Side-chain substitutions in a minibinder for an oxidoreductase dimerisation domain

The starting design was a helical minibinder of 63 residues, modelled against a pyridine nucleotide-disulphide oxidoreductase dimerisation domain-containing protein from Actinomycetes. All structures and binding outcomes here were predicted by computer, not measured.

Target sequence: MVAARFDPRPDGAEPGPGVPRGLSRHAEAQAGPWSRYRATADAAAVPQVVFTRPQVAWVGRTEAEARSAGLDVAVLGYDLGSLAAASVTGEHYEGRVQVVVDRARDVLVGATFVGPDVADMLHAATVAVVSEVPLDRLWHAVPSYPTLSEVWLRLLEQDGR

Starting design: MTMLEKAYYRLTGDPTPDNIEEVAKAFKLIINQFGPDAPEYLGLSEEELKELLEEIEEIEKND

The predicted pose of the binder on its target:
Amino acid sequence: MVAARFDPRPDGAEPGPGVPRGLSRHAEAQAGPWSRYRATADAAAVPQVVFTRPQVAWVGRTEAEARSAGLDVAVLGYDLGSLAAASVTGEHYEGRVQVVVDRARDVLVGATFVGPDVADMLHAATVAVVSEVPLDRLWHAVPSYPTLSEVWLRLLEQDGR
Amino acid sequence: MTMLEKAYYRLTGDPTPDNIEEVAKAFKLIINQFGPDAPEYLGLSEEELKELLEEIEEIEKND
Repeated sequence: MVAARFDPRPDGAEPGPGVPRGLSRHAEAQAGPWSRYRATADAAAVPQVVFTRPQVAWVGRTEAEARSAGLDVAVLGYDLGSLAAASVTGEHYEGRVQVVVDRARDVLVGATFVGPDVADMLHAATVAVVSEVPLDRLWHAVPSYPTLSEVWLRLLEQDGR
Repeated sequence: MTMLEKAYYRLTGDPTPDNIEEVAKAFKLIINQFGPDAPEYLGLSEEELKELLEEIEEIEKND
């Protein structure tokens, strides 16, 4: 009997093709805290955030990119301001999520969040894209309530669930 | 009021952006990410979106 292996990860992988953008030494210092971490990430699942007002946070492919790659695409969207959590704050809250679905595989290939403080919402989408979570499985990941994570329920309902 | 300021007010409730170059970048990203759905989210007609894109381009030229 061969002994159980304790190494949880393969190593020796080259960085993804999206890493080299012609950064100078100064631009690399400004690439943010995750630049070293990207060496192990799937390039298609590297999250991006712009910390403006509103914030823009995205991972994966846009609708246009997915269609150009030949995927059979569904696009789902929802206004974050329509969620119960948005009205409970008592603030002016406008935001939107759009997700891009590969219909053949029933998985997310991209997501974009726009609005106040949406950067923290992006990680659930990053996990779904990286792990190729089927939408049928994502449907059972019950969001806490009332939170902006309720948007996941509303998005999947638009896909016929 | 420019088209950028109109859209910014709709999205934030604030009449004046603190940093117009950063907001222009954000709106350009929003338009790229949302594609055909961008006008509806921004509360703009297709003609108004065209004006917004021209304003963004002009702001970027002056950087």

The binder's first helix and following loop lay against the target's loop residues Arg53, Pro54 and His92. Its second helix ran from target Thr52 across a largely hydrophobic sheet bearing Val50, Val56, Trp58, Thr112 and Val114. Its third helix reached target Gly95, Arg96 and Gln98. Below, substitutions are always in the binder, and target residues are identified as such.

1. Phe27Leu, Gln33Val and Asp37Tyr came first. Phe27 had grazed target Pro54, Gln33 had rested on target Trp58 and hydrogen-bonded to target Thr112, and Asp37 had hydrogen-bonded to target Gln98. For this variant, predicted binding was far lower. No reliable pose emerged, perhaps partly because valine has no side-chain group that can hydrogen-bond.

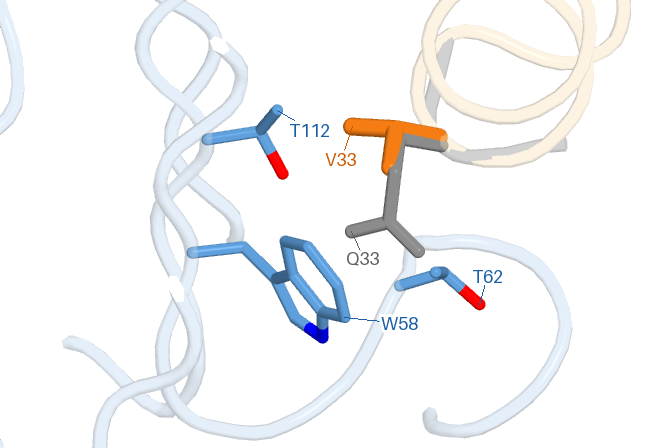
Gln33Val overlaid on the earlier pose near target Trp58 and Thr112, with the old side chain gray, the new one orange and target residues blue. Dashes in these pictures mark polar contacts in a single prediction; the text goes by what most predictions agree on, which may be fewer bonds.

2. Tyr9Phe, Gly13Phe and Ala26Ile altered two contacts with target His92, a light touch from Tyr9 and a backbone hydrogen bond from Gly13, along with Ala26's packing against target Thr52. Affinity was estimated to be far below that of the starting design. The binder could not be placed with confidence, and a bulky ring may have suited the glycine's loop poorly.

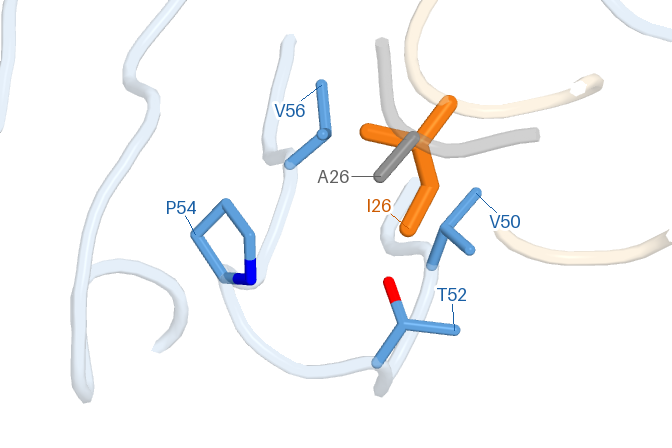
Ala26Ile near target Thr52 and Pro54.

3. Leu11Val, Leu29Gln and Gln33Tyr replaced residues lying against the target's Pro54, its Val50 and Trp58, and its Trp58 and Thr112, respectively. By prediction, this variant may well bind much less tightly than the starting design. Its placement was uncertain, and a polar glutamine plausibly fitted the hydrophobic sheet badly.

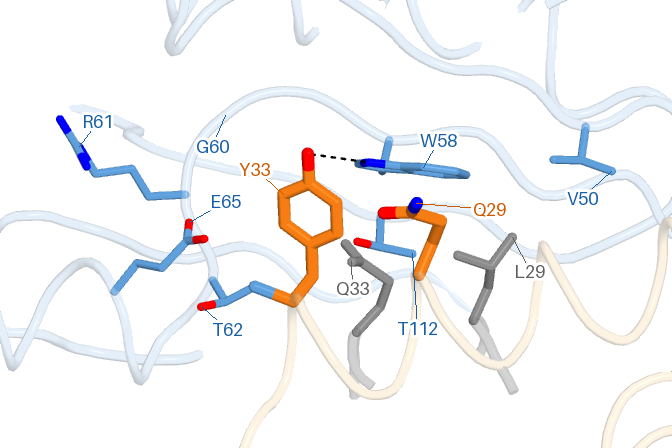
Gln33Tyr and Leu29Gln near target Val50, Trp58 and Thr112.

4. Asn32Lys, Gln33Asn and Phe34Leu changed consecutive residues. Asn32 had brushed target Thr62, Gln33 had met target Trp58 and Thr112, and Phe34 had covered target Arg96, Gln98, Thr112 and Val114. Predicted binding was higher, and all three were carried forward. Lys32 also brushed target Glu65, Asn33 kept the glutamine's hydrogen bond, and Leu34 kept a backbone hydrogen bond to target Gln98 while leaving target Arg96 and Val114. Salt bridges appeared from binder Asp37 to target Arg96 and binder Arg10 to target Glu94, and binder Tyr41 hydrogen-bonded to the latter's backbone. The smaller side chains may have let the binder settle better, though none was tested separately.

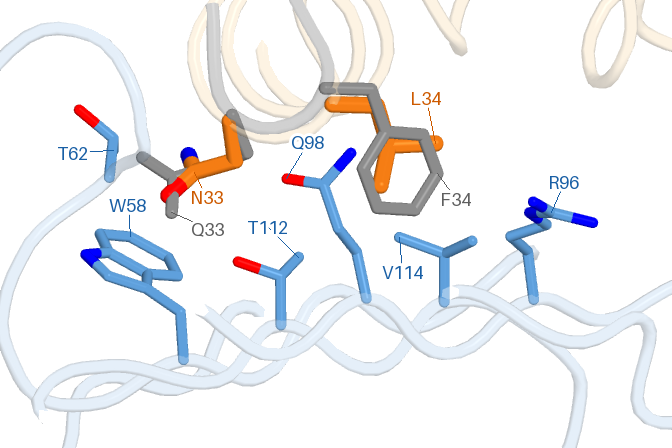
Phe34Leu and Gln33Asn near target Trp58, Arg96, Gln98 and Thr112.

5. Ile30Tyr and Asp37Glu enlarged a residue seated on target Val56 and Val114 and lengthened the partner of target Arg96. The estimated affinity fell far short of the best design so far. No dependable complex was found. Tyrosine may have been too large for the space over the valines.

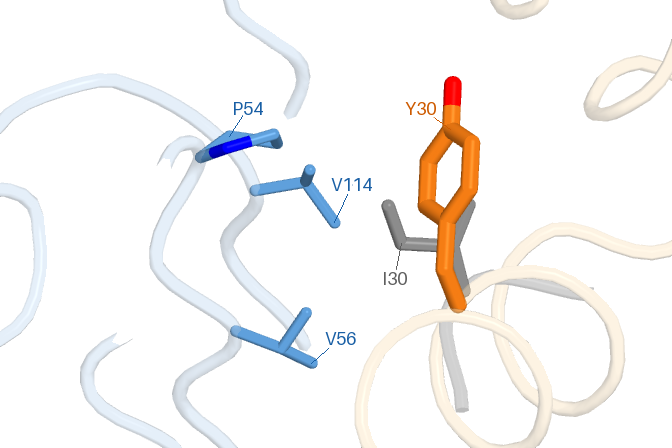
Ile30Tyr near target Val56 and Val114.

6. Glu22Asp shortened a side chain that skimmed target Thr52, and Tyr41Phe removed the hydroxyl from a ring lying on target Glu94, Gly95, Arg96 and Val114. As modelled, this variant may well bind more tightly, and it became the best design so far. Asp22 sat more firmly against target Thr52. Phe41 lost the contact and backbone hydrogen bond with target Glu94 but kept the rest, suggesting that the ring mattered more than its hydroxyl.

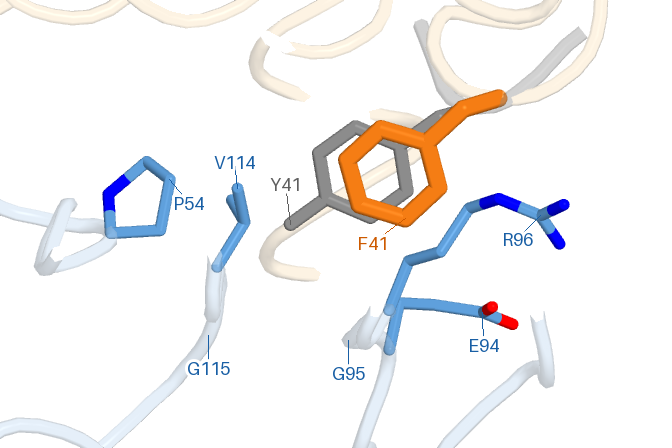
Tyr41Phe near target Glu94, Gly95, Arg96 and Val114.

7. Arg10Lys, Gly13Leu and Phe41Asp followed. Arg10 had made a backbone hydrogen bond to target His92, Gly13 had lightly touched the same residue, and Phe41 had covered target Gly95, Arg96 and Val114. Computed binding was far lower. The model found no convincing pose, possibly because a small, charged aspartate could not replace the ring's broad packing.

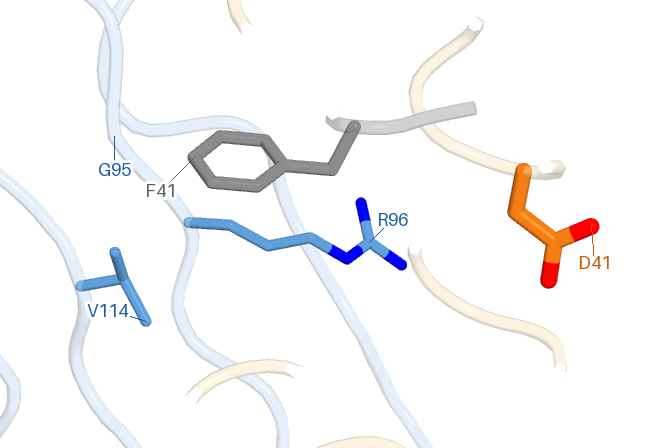
Phe41Asp overlaid on the earlier pose near target Gly95, Arg96 and Val114.

8. Tyr8Gln, Gly13Tyr and Leu34His affected Tyr8's packing and hydrogen bond with target Arg53, the glycine beside target His92, and the leucine against target Gln98 and Thr112. Affinity was estimated to be much lower than that of the best design so far. The binding mode was unresolved. Bulk at position 13 was again a suspect, as was the more polar histidine.

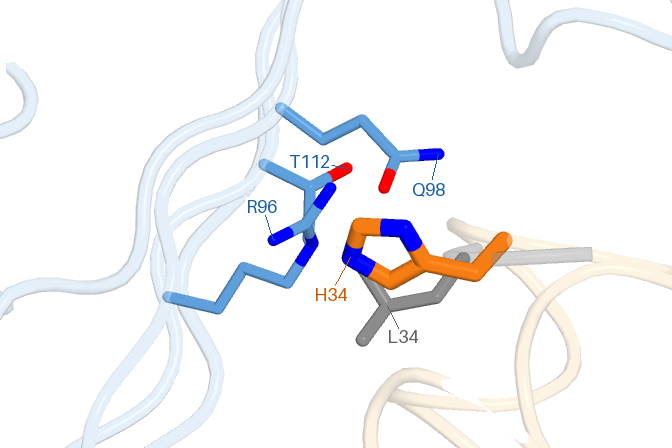
Leu34His overlaid on the earlier pose near target Gln98 and Thr112.

9. Thr12Gln, Asn33Trp and Leu34Asn replaced residues touching the target's Arg53, its Trp58 and Thr112, and its Gln98 and Thr112, respectively. This variant was predicted to bind far less tightly. It had no trustworthy pose, perhaps because the pair over the sheet had traded a small polar group for bulk and a hydrophobic group for an amide.

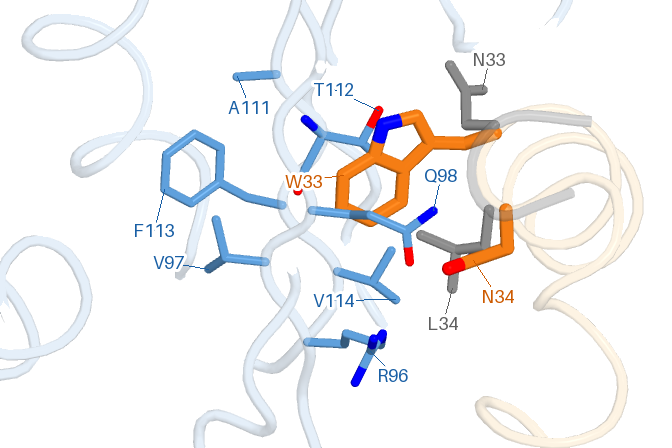
Asn33Trp and Leu34Asn overlaid on the earlier pose near target Gln98 and Thr112.

10. Tyr8Ser, Leu11Glu and Leu29Ile changed the residues resting on the target's Arg53, its Pro54, and its Val50 and Trp58. Predicted binding dropped sharply. The binder shifted: Ser8 made no lasting contact, Glu11 only grazed target Arg53 and Pro54, and Ile29 exchanged target Val50 for Val56. Binder Arg10 also lost its hydrogen bond to target His92. Stripping hydrophobic surface from the first helix probably loosened its hold.

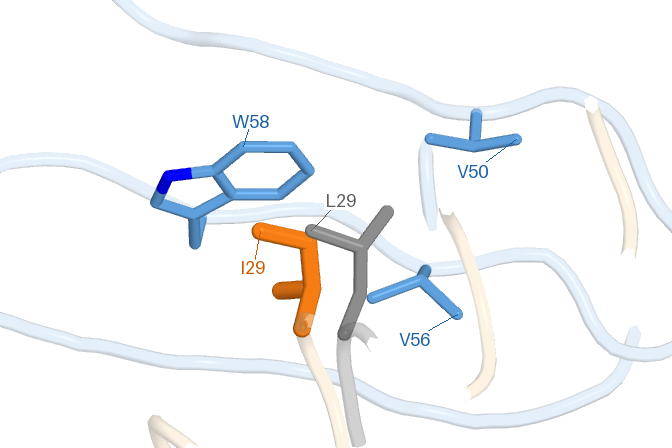
Leu29Ile near target Val50, Val56 and Trp58.

11. Arg10Lys, Lys25Val and Asp37Ser came next. Arg10 had retained its backbone hydrogen bond to target His92, Lys25 had skimmed target Val50, and Asp37 had paired with target Arg96 while touching target Gln98. Estimated affinity exceeded that of the best design so far, and all three were kept. Lys10 preserved the backbone bond and added a salt bridge to target Glu94, Ser37 hydrogen-bonded to target Gln98, and Val25 had no steady partner. These polar contacts may have outweighed the lost salt bridge, and the result suggested that variant 7 had suffered from its other substitutions.

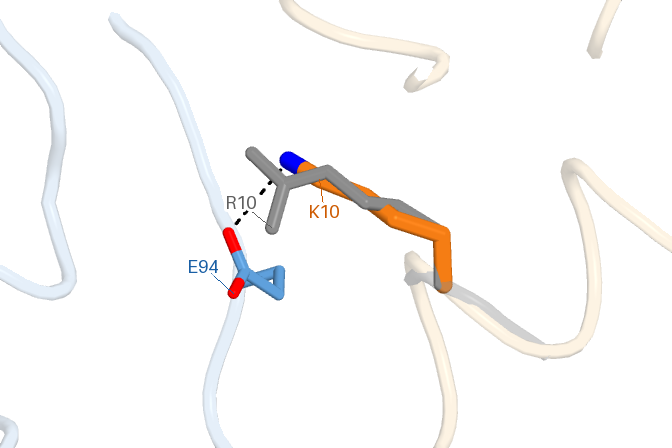
Arg10Lys near target Glu94.

12. Lys32Asn and Asn33Ile altered a light contact with target Thr62 and Glu65 and the residue hydrogen-bonded to target Thr112. By prediction, this variant may well bind far less tightly. Asn32 lost steady contact, and Ile33 lay against target Trp58 and Thr112 without the hydrogen bond. The binder moved, separating its Lys10 from target His92 and Glu94. The asparagine's bond may have helped hold the helix in register.

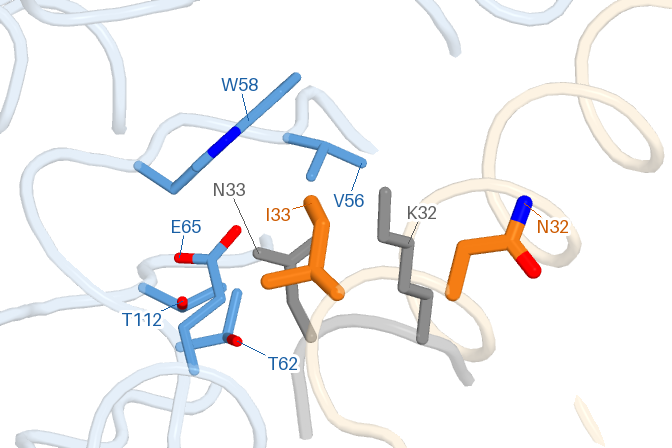
Asn33Ile and Lys32Asn near target Trp58, Glu65 and Thr112.

13. Leu11Ala, Lys32Ile and Leu34Phe replaced residues meeting the target's Pro54, its Thr62 and Glu65, and its Gln98 and Thr112. Modelled binding was much lower. Ala11 still touched target Pro54, Ile32 brushed only target Thr62, and Phe34 regained target Arg96 and Val114. The contacts did not explain so large a decline, although alanine offers less surface to bury.

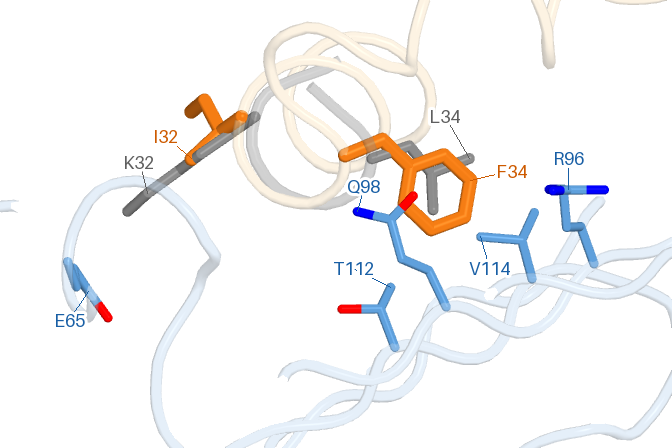
Leu34Phe and Lys32Ile near target Glu65, Arg96, Gln98 and Val114.

14. Tyr9Gln and Asn33Trp changed a marginal contact with target His92 and the residue against target Trp58 and Thr112. Affinity was estimated to be lower than that of the best design so far. Gln9 remained marginal, while Trp33 spread onto target Gly60, Arg61 and Thr62. Its hydrogen bond to target Thr112 was gone, as was binder Leu34's contact there, and the wider packing apparently did not compensate.

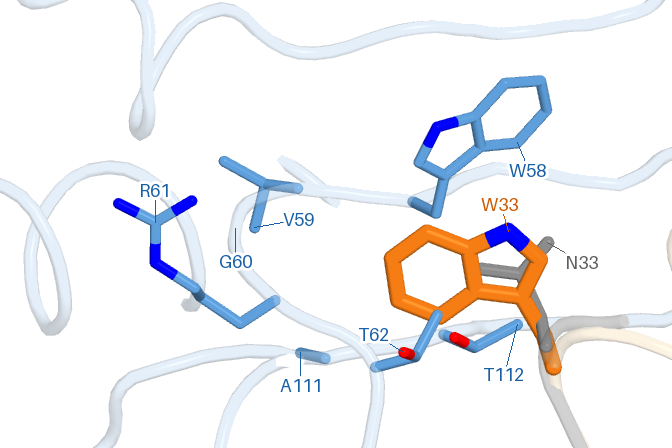
Asn33Trp near target Trp58, Gly60, Arg61, Thr62 and Thr112.

15. Lys10Arg, Ala26Met and Leu29Ala replaced residues engaging the target's His92 and Glu94, its Thr52, and its Val50 and Trp58. As computed, this variant may well bind about as tightly as the best design so far, and it was not carried forward. Arg10 had no stable contact, Met26 reached target Thr52 and Pro54, and Ala29 met target Val56 and Trp58. Binder Val25 gained target Val50, and binder Lys32 formed a salt bridge with target Glu65. These gains may have offset losses, including packing at target Arg53.

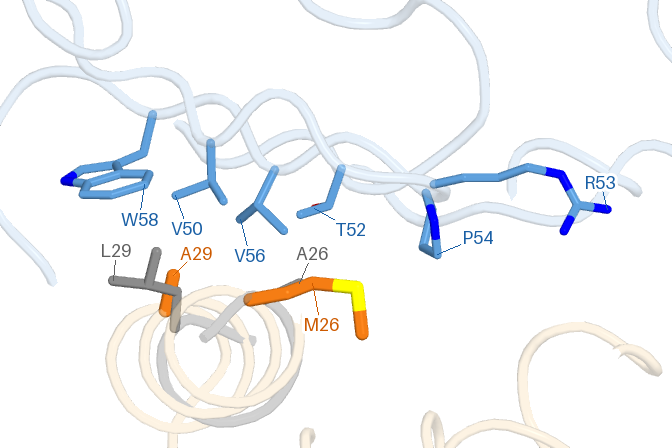
Ala26Met and Leu29Ala near target Thr52, Pro54, Val56 and Trp58.

16. Gly13Ser and Leu34Tyr enlarged the glycine beside target His92 and the leucine against target Gln98 and Thr112. Predicted binding was far lower. Ser13 hydrogen-bonded to target Glu94 and Tyr34 reached target Val114, but the binder shifted and its Lys10 lost both partners. Either added side-chain bulk in the loop or the ring could have displaced it.

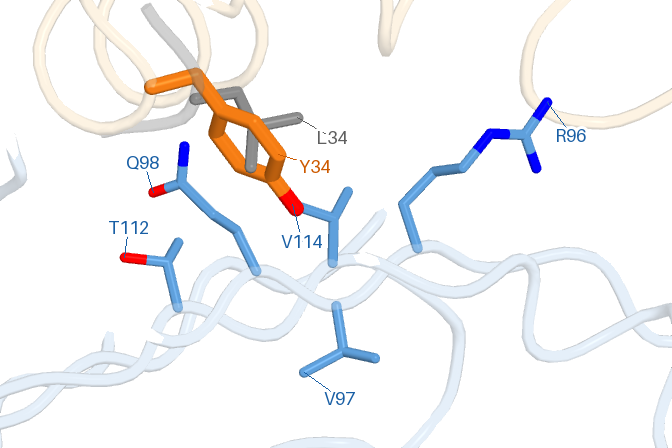
Leu34Tyr near target Gln98, Thr112 and Val114.

17. Asp22Tyr, Ser37Glu and Phe41Glu changed the contacts with the target's Thr52, its Gln98, and its Gly95, Arg96 and Val114. Estimated affinity was far below that of the best design so far. No pose could be assigned reliably. As in variant 7, an acid probably could not stand in for the ring at position 41, even near target Arg96.

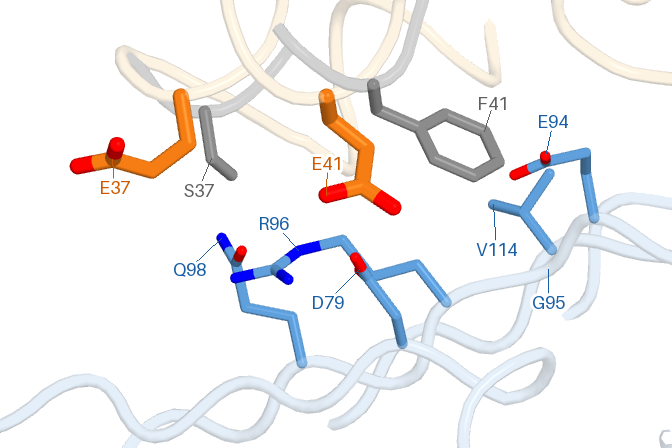
Phe41Glu and Ser37Glu overlaid on the earlier pose near target Arg96, Gln98 and Val114.

18. Ala26Leu, Leu29Thr and Leu34Phe replaced second-helix residues lying on the target's Thr52, its Val50 and Trp58, and its Gln98 and Thr112. The prediction was that this variant may well bind much less tightly. Leu26 added target Pro54, Thr29 swapped target Val50 for Val56, and Phe34 again reached target Arg96 and Val114. The pose moved, and binder Lys10 lost both partners. Since variant 15 had tolerated a larger residue at 26 with a smaller one at 29, the ring was a plausible culprit.

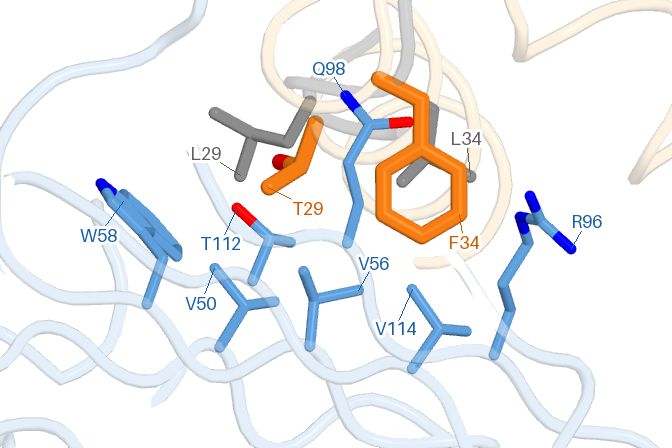
Leu34Phe and Leu29Thr near target Val56, Trp58, Arg96 and Val114, with the old binder overlaid on the new pose.

The best design overall was variant 11, carrying Arg10Lys, Glu22Asp, Lys25Val, Asn32Lys, Gln33Asn, Phe34Leu, Asp37Ser and Tyr41Phe. It was predicted to bind far better than the starting design, with a confidently modelled interface.

Final design: MTMLEKAYYKLTGDPTPDNIEDVAVAFKLIIKNLGPSAPEFLGLSEEELKELLEEIEEIEKND

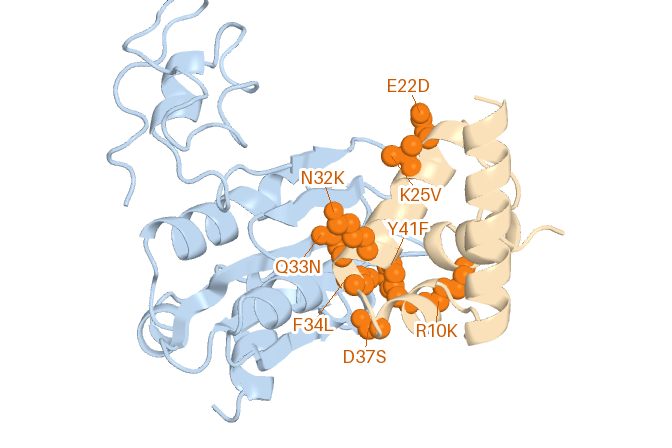
The final complex, with the target pale blue, the binder pale orange and side chains that differ from the start as orange spheres.

Because substitutions always came in groups, the preferences at single positions remain inferences. Over the target's sheet, the predictions favored moderately sized hydrophobic residues: Ile30 on target Val56 and Val114, Leu34 on target Gln98 and Thr112, and Leu29 on target Val50 and Trp58, although alanine at 29 was tolerated in one combination. They favored small polar residues at binder positions 33 and 37, hydrogen-bonding to target Thr112 and Gln98, and a phenylalanine at 41 across target Gly95, Arg96 and Val114.

At the target's loops, the predictions favored binder Lys10 beside target His92 and Glu94, and Leu11 on target Pro54. Binder Tyr8, Thr12 and the salt-bridging Asp14 surrounded target Arg53, while Asp22 and Ala26 met target Thr52. The changes to avoid, on these predictions, were replacing Gly13, trimming Leu11, placing acids at 41, and putting bulky residues at 30, 33, 34 or 37, where a side chain that touched more of the target often came with weaker predicted binding.